The target is the two-component, sigma-54-specific central transcriptional regulator of acidic amino acid uptake from Pseudomonadota.

Target sequence: MLGVADMPQETGANGGDADNEQTLKERIEQFERAVIAEALNQTGGAVAATADRLHVGKATLYEKMKRYGLSAKGETER

Starting minibinder sequence: SSMSPRDLLREILRLFRRPRSRERSEAILDYSERLFARTGGDPRYTRVIYEVLAALQGGGDAVERAMALIERLLEEVEEEEEEEEE

Predicted starting complex, target first:
């Protein structure tokens, strides 16, 4: 039972470091969503202005917004 | 026990100077979440936090960019404090 926490048996198939990396990745993405949402709030939902403030390309920001389910009130309708 | 936004930025910067590891990434993320909670709405910090997250997801050039932004923001904050004294 020593140090068995995550593993010694069957761990390569069902768990292990790969799953831990996905969990950390998910935490980072969840926080990134919150940061983008706040930046959108600061610009009143204007995607171009948000991209400028974050120094990221508009296409990249738009892709992340769609991935994360964020909407820009003034921009999304167009 | 409560860290100021300046203290949080300094810790994130120090951690980026260490070799990449899961522990480092987790610590940077934790400090970044605290920084975001303490500075909510301030666009200077929000931009820096976004770049820190890109550095956690990207390669070494993203880390260099994030460190430079942190350093610049720290200088701005320190200069503002000096000007108030002068």
């Amino acid at each position: 039972m020593l140090g068995v926490a995550d593993m010694p048996q069957e761990t390569g198939a069902n768990g292990g470091d790969a799953d831990n990396e996905q969990t950390l990745k998910e935490r980072i993405e969840q926080f990134e969503r919150a940061v983008i949402a706040e930046a959108l709030n600061q610009t009143g939902g204007a995607v171009a202005a948000t991209a400028d403030r974050l120094h990221v390309g508009k296409a990249t920001l738009y892709e992340k917004m769609k991935r994360y389910g964020l909407s820009a009130k003034g921009e999304t309708e167009r | 026990s409560s860290m100021s936004p300046r203290d949080l930025l300094r810790e994130i910067l120090r951690l980026f100077r260490r070799p990449r590891s899961r522990e480092r990434s987790e610590a940077i993320l934790d400090y970044s979440e605290r920084l975001f909670a303490r500075t909510g709405g301030d666009p200077r910090y929000t931009r820096v936090i976004y770049e820190v997250l890109a550095a956690l997801q990207g390669g070494g050039d993203a880390v260099e960019r994030a460190m430079a932004l942190i350093e610049r923001l720290l200088e701005e904050v320190e200069e503002e404090e000096e000007e108030e004294e002068e």

All structures and outcomes here are computed, so statements about binding describe predicted interfaces that no experiment has tested.

## Candidate 1

How does the binder fare with S32->A + Q57->M?

Prediction: It ranks about the same, and the starting design remains the parent sequence. Alanine keeps serine's contact with target F31, and methionine lies against target I28 as glutamine does. Making these side chains nonpolar brings no evident benefit.

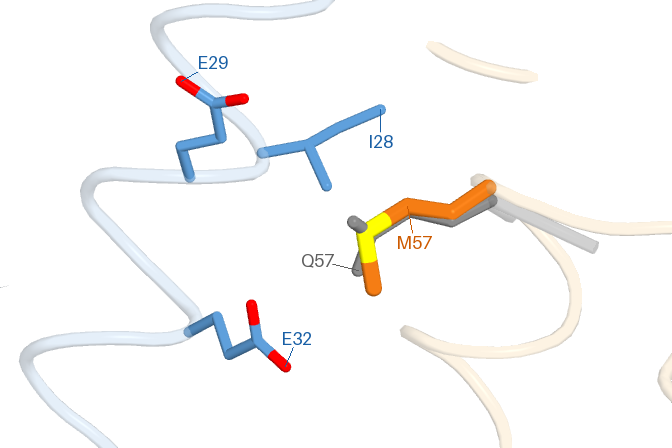
Q57->M is shown near target I28, E29 and E32, with the old side chain gray, the new one orange and target residues blue. Dashes in these pictures mark polar contacts in a single prediction; the description keeps to bonds found in a majority of the models.

## Candidate 2

What follows from T46->D + Q57->N in the binder's third helix?

Prediction: Predicted affinity holds steady, and the parent sequence stays. Aspartate turns a marginal contact into a salt bridge with target R53, while the shorter asparagine hardly reaches target I28. Binder R47 also loses its hydrogen bond to target H55, so gains and losses may cancel.

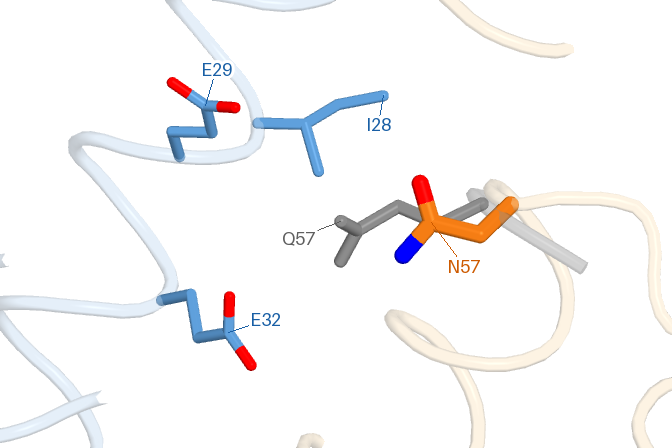
Q57->N is shown beside target I28, E29 and E32.

## Candidate 3

What does Y50->L + E51->H do in the same helix?

Prediction: The candidate ranks better and becomes the parent sequence. Leucine keeps target V35 and L54 from tyrosine's broader footprint, while histidine, replacing a glutamate that grazes target L54 and H55, finds no steady partner. Binder R47 shifts its hydrogen bond from target H55 to the backbone of target R53. A smaller residue at 50 may let the helix settle better, though neither replacement is tested alone.

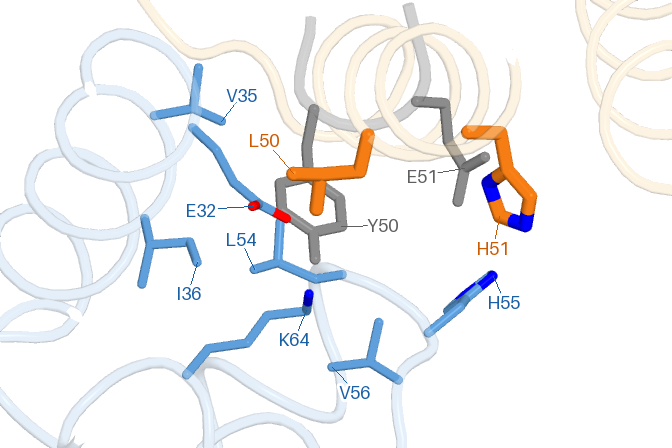
Y50->L + E51->H is shown with target residues including V35, L54 and H55.

## Candidate 4

How does E33->Q + T46->I compare with the parent sequence?

Prediction: It is expected to be a stronger binder, and both replacements carry forward. In helix 2, glutamine gives up a salt bridge to target R27 but stays against target F31. Position 46 trades target L54 for E38, while binder I49 gains target V35 and binder L50 gains target E32 and I36. The added nonpolar contact plausibly outweighs the lost bridge.

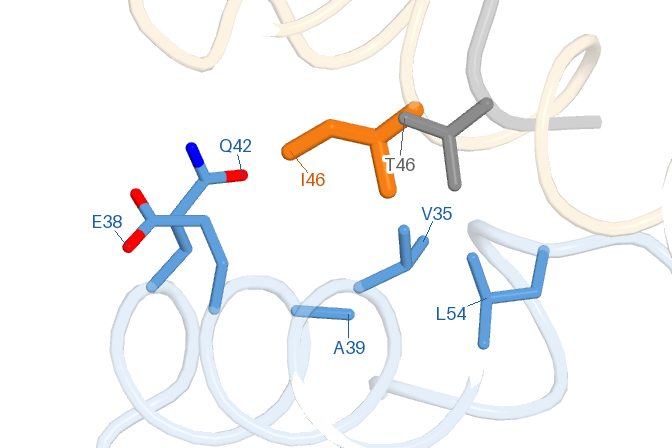
T46->I is shown among target V35, E38, A39, Q42 and L54.

## Candidate 5

Where does F36->A + L50->M rank?

Prediction: It ranks worse and is set aside. Methionine keeps all of leucine's partners. Phenylalanine in helix 2 spans target F31, V35 and E38, whereas alanine reaches only F31, making that lost coverage the likelier cause.

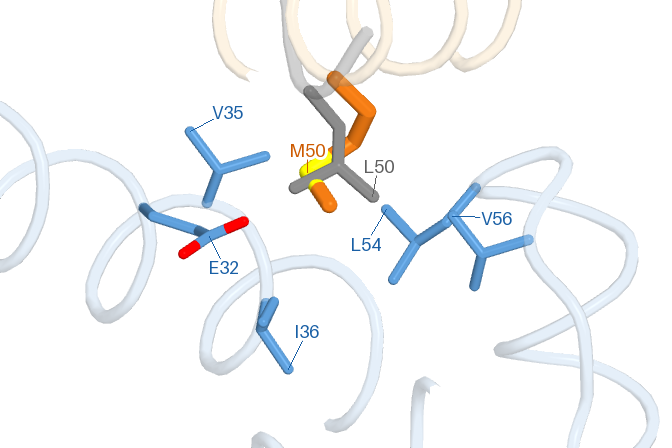
L50->M is shown with target E32, V35, I36 and L54.

## Candidate 6

What is the effect of F36->L + Q57->R?

Prediction: Predicted affinity falls sharply, so neither replacement is kept. Leucine holds target F31 but loses V35 and E38. Arginine exchanges glutamine's hydrogen bond to target E32 for a salt bridge and bonds to target Y68, but it leaves target I28 and approaches the positive target K64. Both lost packing and repulsion may contribute.

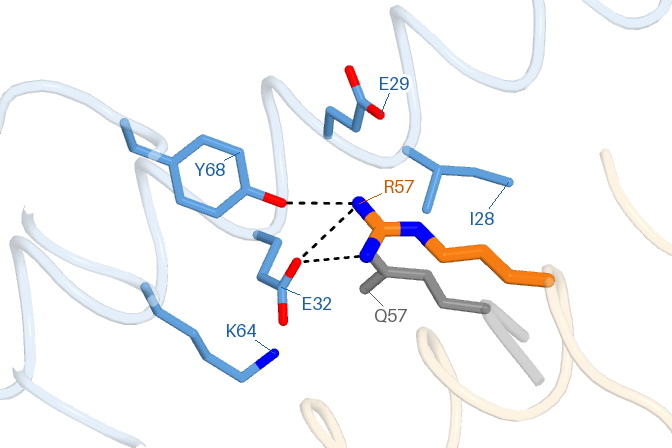
Q57->R is shown with target I28, E32, K64 and Y68.

## Candidate 7

What happens with S32->Y + F36->M in helix 2?

Prediction: This candidate is expected to be a much weaker binder and is dropped. Tyrosine rests on target F31, which serine only brushes, but methionine loses phenylalanine's contacts with target V35 and E38. Extra contact with target F31 apparently cannot compensate, and the bulky tyrosine may carry its own cost.

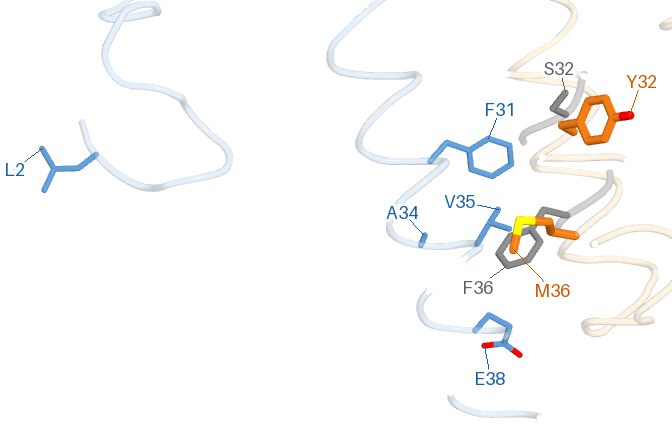
S32->Y + F36->M is shown against target F31, A34, V35 and E38.

## Candidate 8

How does the design respond to S25->N + F36->R?

Prediction: Its rank is essentially unchanged, and the parent sequence stays. Either residue at 25 only skims target L24. Arginine at 36 loses target V35 but still lies along target F31 and forms a salt bridge with target E38. That charge pair may make up for the missing ring.

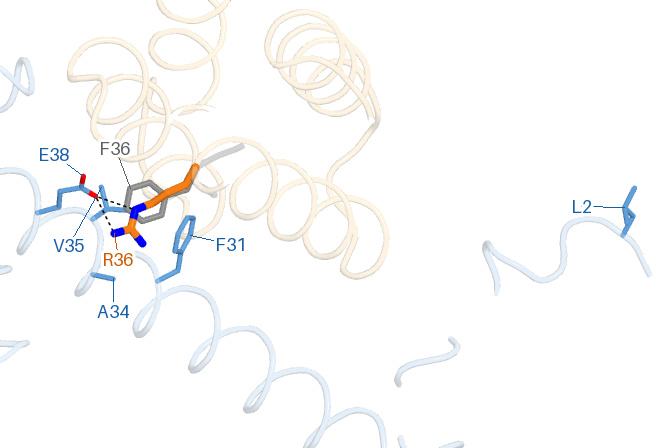
F36->R is shown with target F31, V35 and E38.

## Candidate 9

What comes of R22->K + R47->Q?

Prediction: The pair ranks far worse and is discarded. In helix 2, lysine keeps the positive charge but not the salt bridge to target D17. Glutamine stays against target L54 and H55 but lacks arginine's hydrogen bond to the backbone of target R53. Either loss could matter.

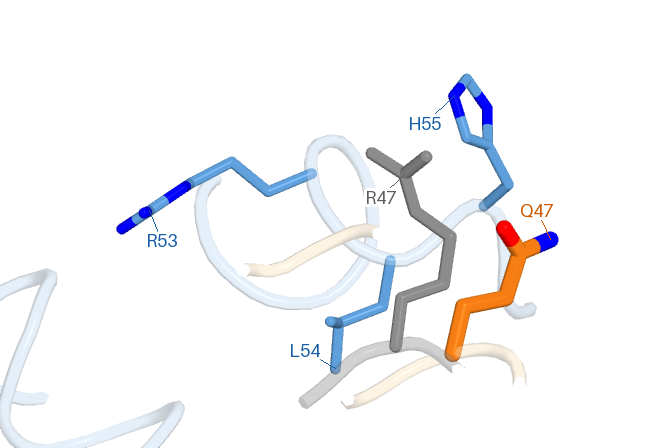
R47->Q is shown beside target R53, L54 and H55.

## Candidate 10

Does E26->I + Q33->Y in helix 2 alter predicted affinity?

Prediction: There is little change, and the parent sequence is retained. Isoleucine takes over glutamate's contact with target L24, and tyrosine takes over glutamine's with target F31. Neither finds a new partner, which may explain why greater hydrophobicity adds nothing evident.

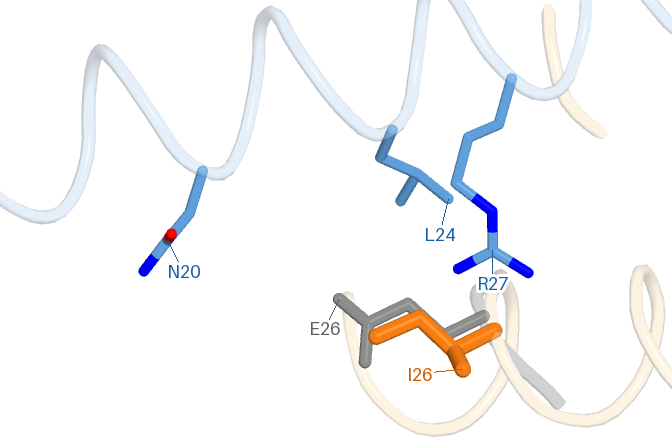
E26->I is shown near target N20, L24 and R27.

## Candidate 11

How does E26->K + L50->M fare?

Prediction: It ranks about level with the parent sequence and is not adopted. Position 26 still meets target L24 despite the charge reversal, and methionine keeps target V35, I36 and L54 while losing E32. This tolerance of methionine further suggests that F36->A causes the decline in candidate 5.

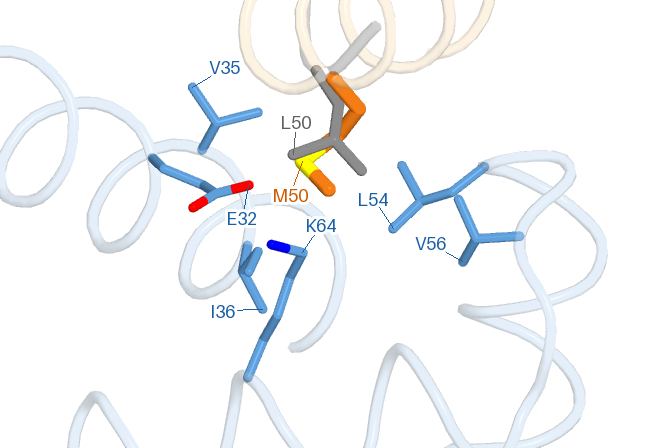
L50->M is shown among target E32, V35, I36, L54 and V56.

## Candidate 12

What does L53->E + Q57->R do in helix 3?

Prediction: Predicted affinity falls, and the parent sequence stands. Glutamate keeps leucine's contacts with target F31 and E32 and bonds to the latter's backbone, but it puts negative charges close together. Arginine bridges to target E32 while nearing the positive target K64 and R67. Repulsion probably outweighs the new polar bonds.

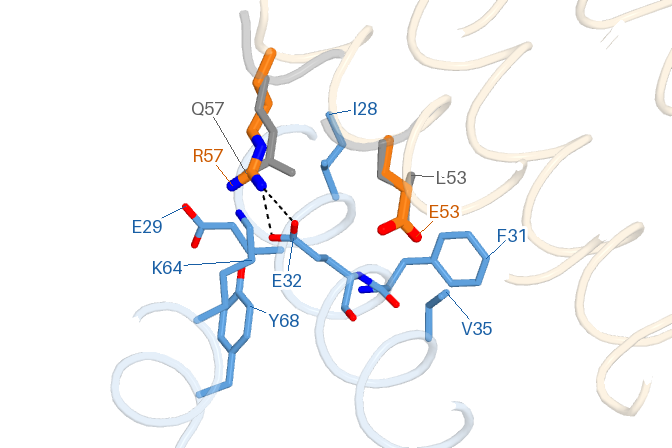
L53->E + Q57->R is shown with target I28, F31, E32 and K64.

## Candidate 13

Where does L29->F + L53->V leave the design?

Prediction: It ranks much as before, so neither replacement carries forward. In helix 2, phenylalanine adds target L24 to leucine's partners, target R27, I28 and F31. Valine preserves the contacts with target F31 and E32. Both sites seem to accept nonpolar side chains of different sizes.

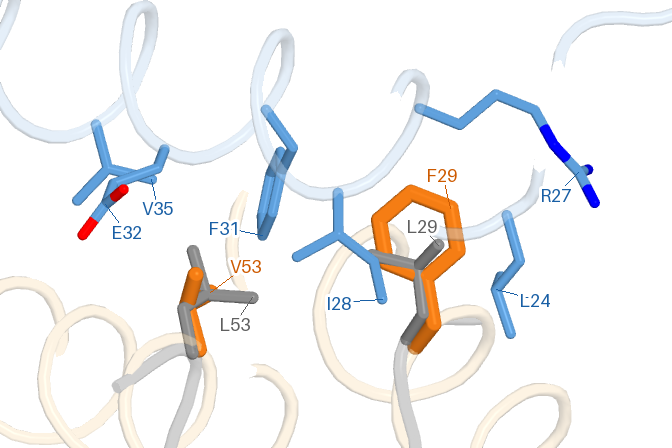
L29->F + L53->V is shown with target L24, R27, I28, F31 and E32.

## Candidate 14

What is expected of R22->Y + R47->Y?

Prediction: A far weaker binder is expected, and the pair is rejected. Tyrosine at 22 meets target L24 in place of the bridge to target D17. Tyrosine at 47 covers target L54 and H55 without bonding to the backbone of target R53. As in candidate 9, these polar links vanish together, so their effects cannot be separated.

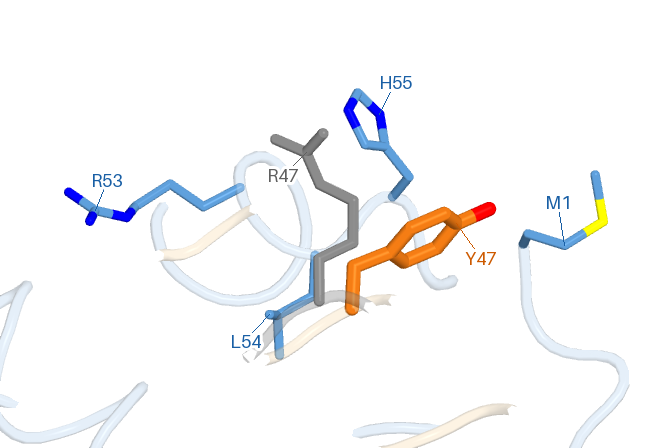
R47->Y is shown beside target R53, L54 and H55.

## Candidate 15

How does L29->A + Q33->Y rank?

Prediction: The result is roughly a tie, leaving the parent sequence in place. Alanine gives up most of leucine's contact with target R27, I28 and F31. Tyrosine keeps target F31 and adds V4, A5 and M7 near the target's N terminus. These additions may offset the loss, or binder L29 may simply be dispensable.

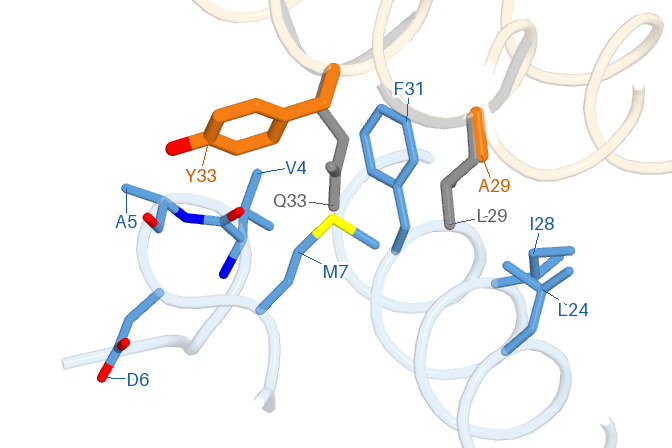
L29->A + Q33->Y is shown with target V4, A5, M7, I28 and F31.

## Candidate 16

What changes with G41->S + Q57->M?

Prediction: Predicted affinity scarcely moves, and the parent sequence is kept. Binder loop position 41 bonds to target Q42 through the backbone, which serine can do as well as glycine. Methionine stays on target I28 but drops the hydrogen bond to target E32, suggesting that this bond is not essential.

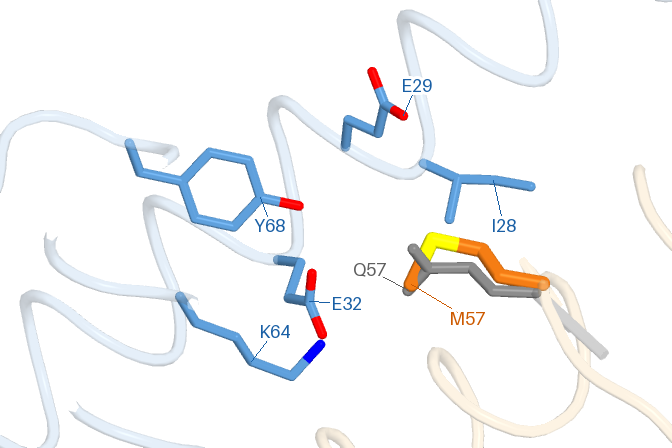
Q57->M is shown near target I28, E32, K64 and Y68.

## Candidate 17

What results from E26->L + R47->N?

Prediction: The candidate ranks far worse and is set aside. Leucine preserves the contact with target L24. Asparagine bonds to the backbone of target L54 but loses arginine's links to target R53 and H55, and binder L50 loses target E32 and L54. Since position 26 tolerates other replacements, losing binder R47 is the likelier cause.

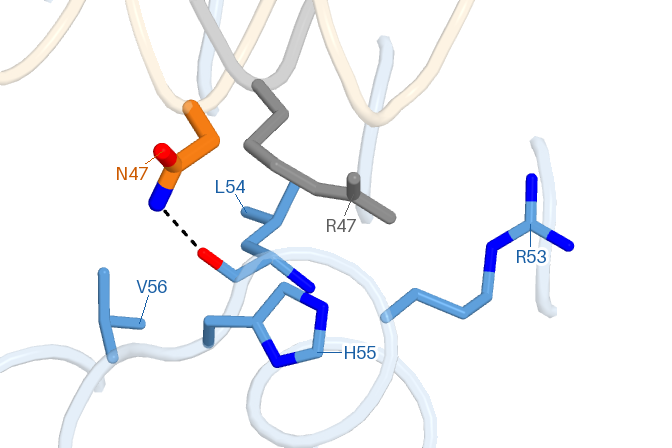
R47->N is shown with target R53, L54, H55 and V56.

## Candidate 18

How does R22->T + H51->L affect the design?

Prediction: Predicted affinity falls steeply, and the parent sequence stays. Threonine cannot form the salt bridge to target D17. In the current parent sequence, binder H51 touches target H55 and bonds to the backbone of target L54 and H55, whereas leucine's side chain cannot hydrogen-bond and makes no lasting contact. Either site could account for the drop.

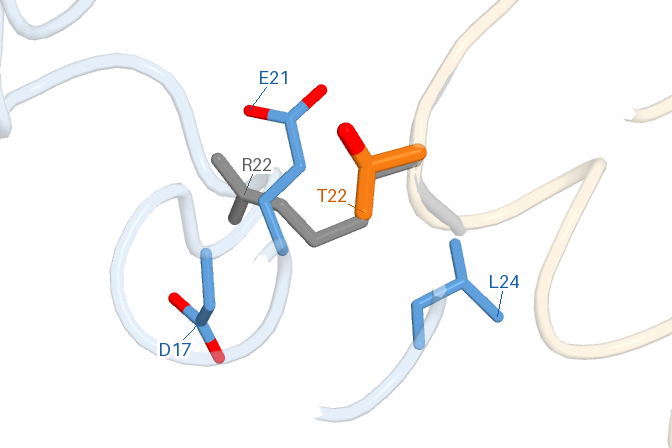
R22->T is shown near target D17, E21 and L24, with the old binder laid onto the new pose.

## Candidate 19

What happens with R22->E + A54->M?

Prediction: Predicted affinity rises, and this candidate becomes the parent sequence. Glutamate loses the bridge to target D17 and rests against target L24, while binder E26 gains a bridge to target R27. In helix 3, methionine reaches target V56 and K64, where alanine has no steady contact. Either replacement may drive the gain. The bridge to target D17 appears expendable, which points toward binder positions 47 and 51 in candidates 9, 14 and 18.

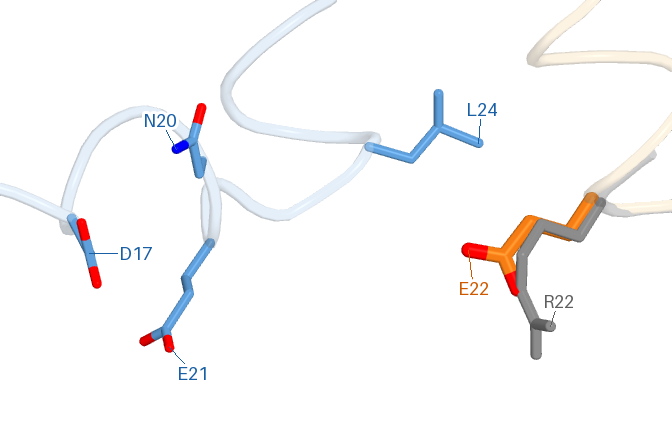
R22->E is shown with target D17, N20, E21 and L24.

## The resulting design

Candidate 19 is the best overall, with a confidently predicted interface that ranks far better than the start. It carries R22->E + E33->Q + T46->I + Y50->L + E51->H + A54->M.

Final sequence: SSMSPRDLLREILRLFRRPRSEERSEAILDYSQRLFARTGGDPRYIRVILHVLMALQGGGDAVERAMALIERLLEEVEEEEEEEEE

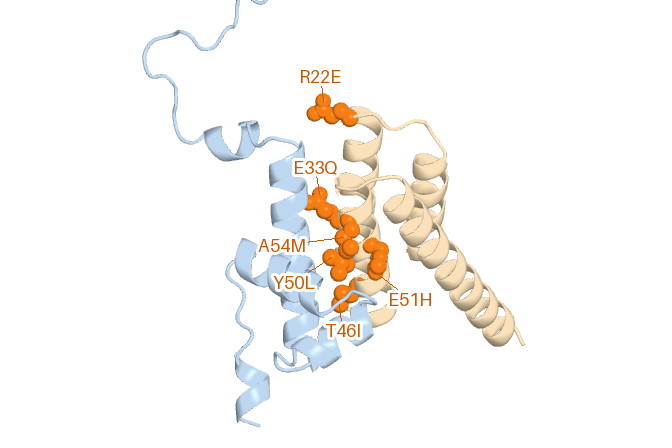
The final complex is shown with the target pale blue, the binder pale orange and side chains that differ from the start as orange spheres.

## What this target wants

The predictions favor largely nonpolar coverage of the target helix bearing I28, F31, V35 and I36, supplied by binder L29, F36, I49, L50, L53 and L56. Binder position 36 seems to need a side chain that reaches from target F31 to E38, as phenylalanine and arginine do. Leucine or methionine suits position 50.

Around target R53, L54 and H55, the predictions favor hydrogen-bond donors that reach the backbone, namely binder R47 and H51. Binder Q33 with I46, and E22 with M54, are favored as pairs, with their individual shares unresolved. Binder positions 26, 29 and 33 accept varied side chains.

The predictions disfavor designs with alanine, leucine or methionine at binder position 36, those that replace R47 or H51, and those that put like charges together, as with binder E53 beside target E32 or binder R57 near target K64. All of these preferences are inferred from paired replacements.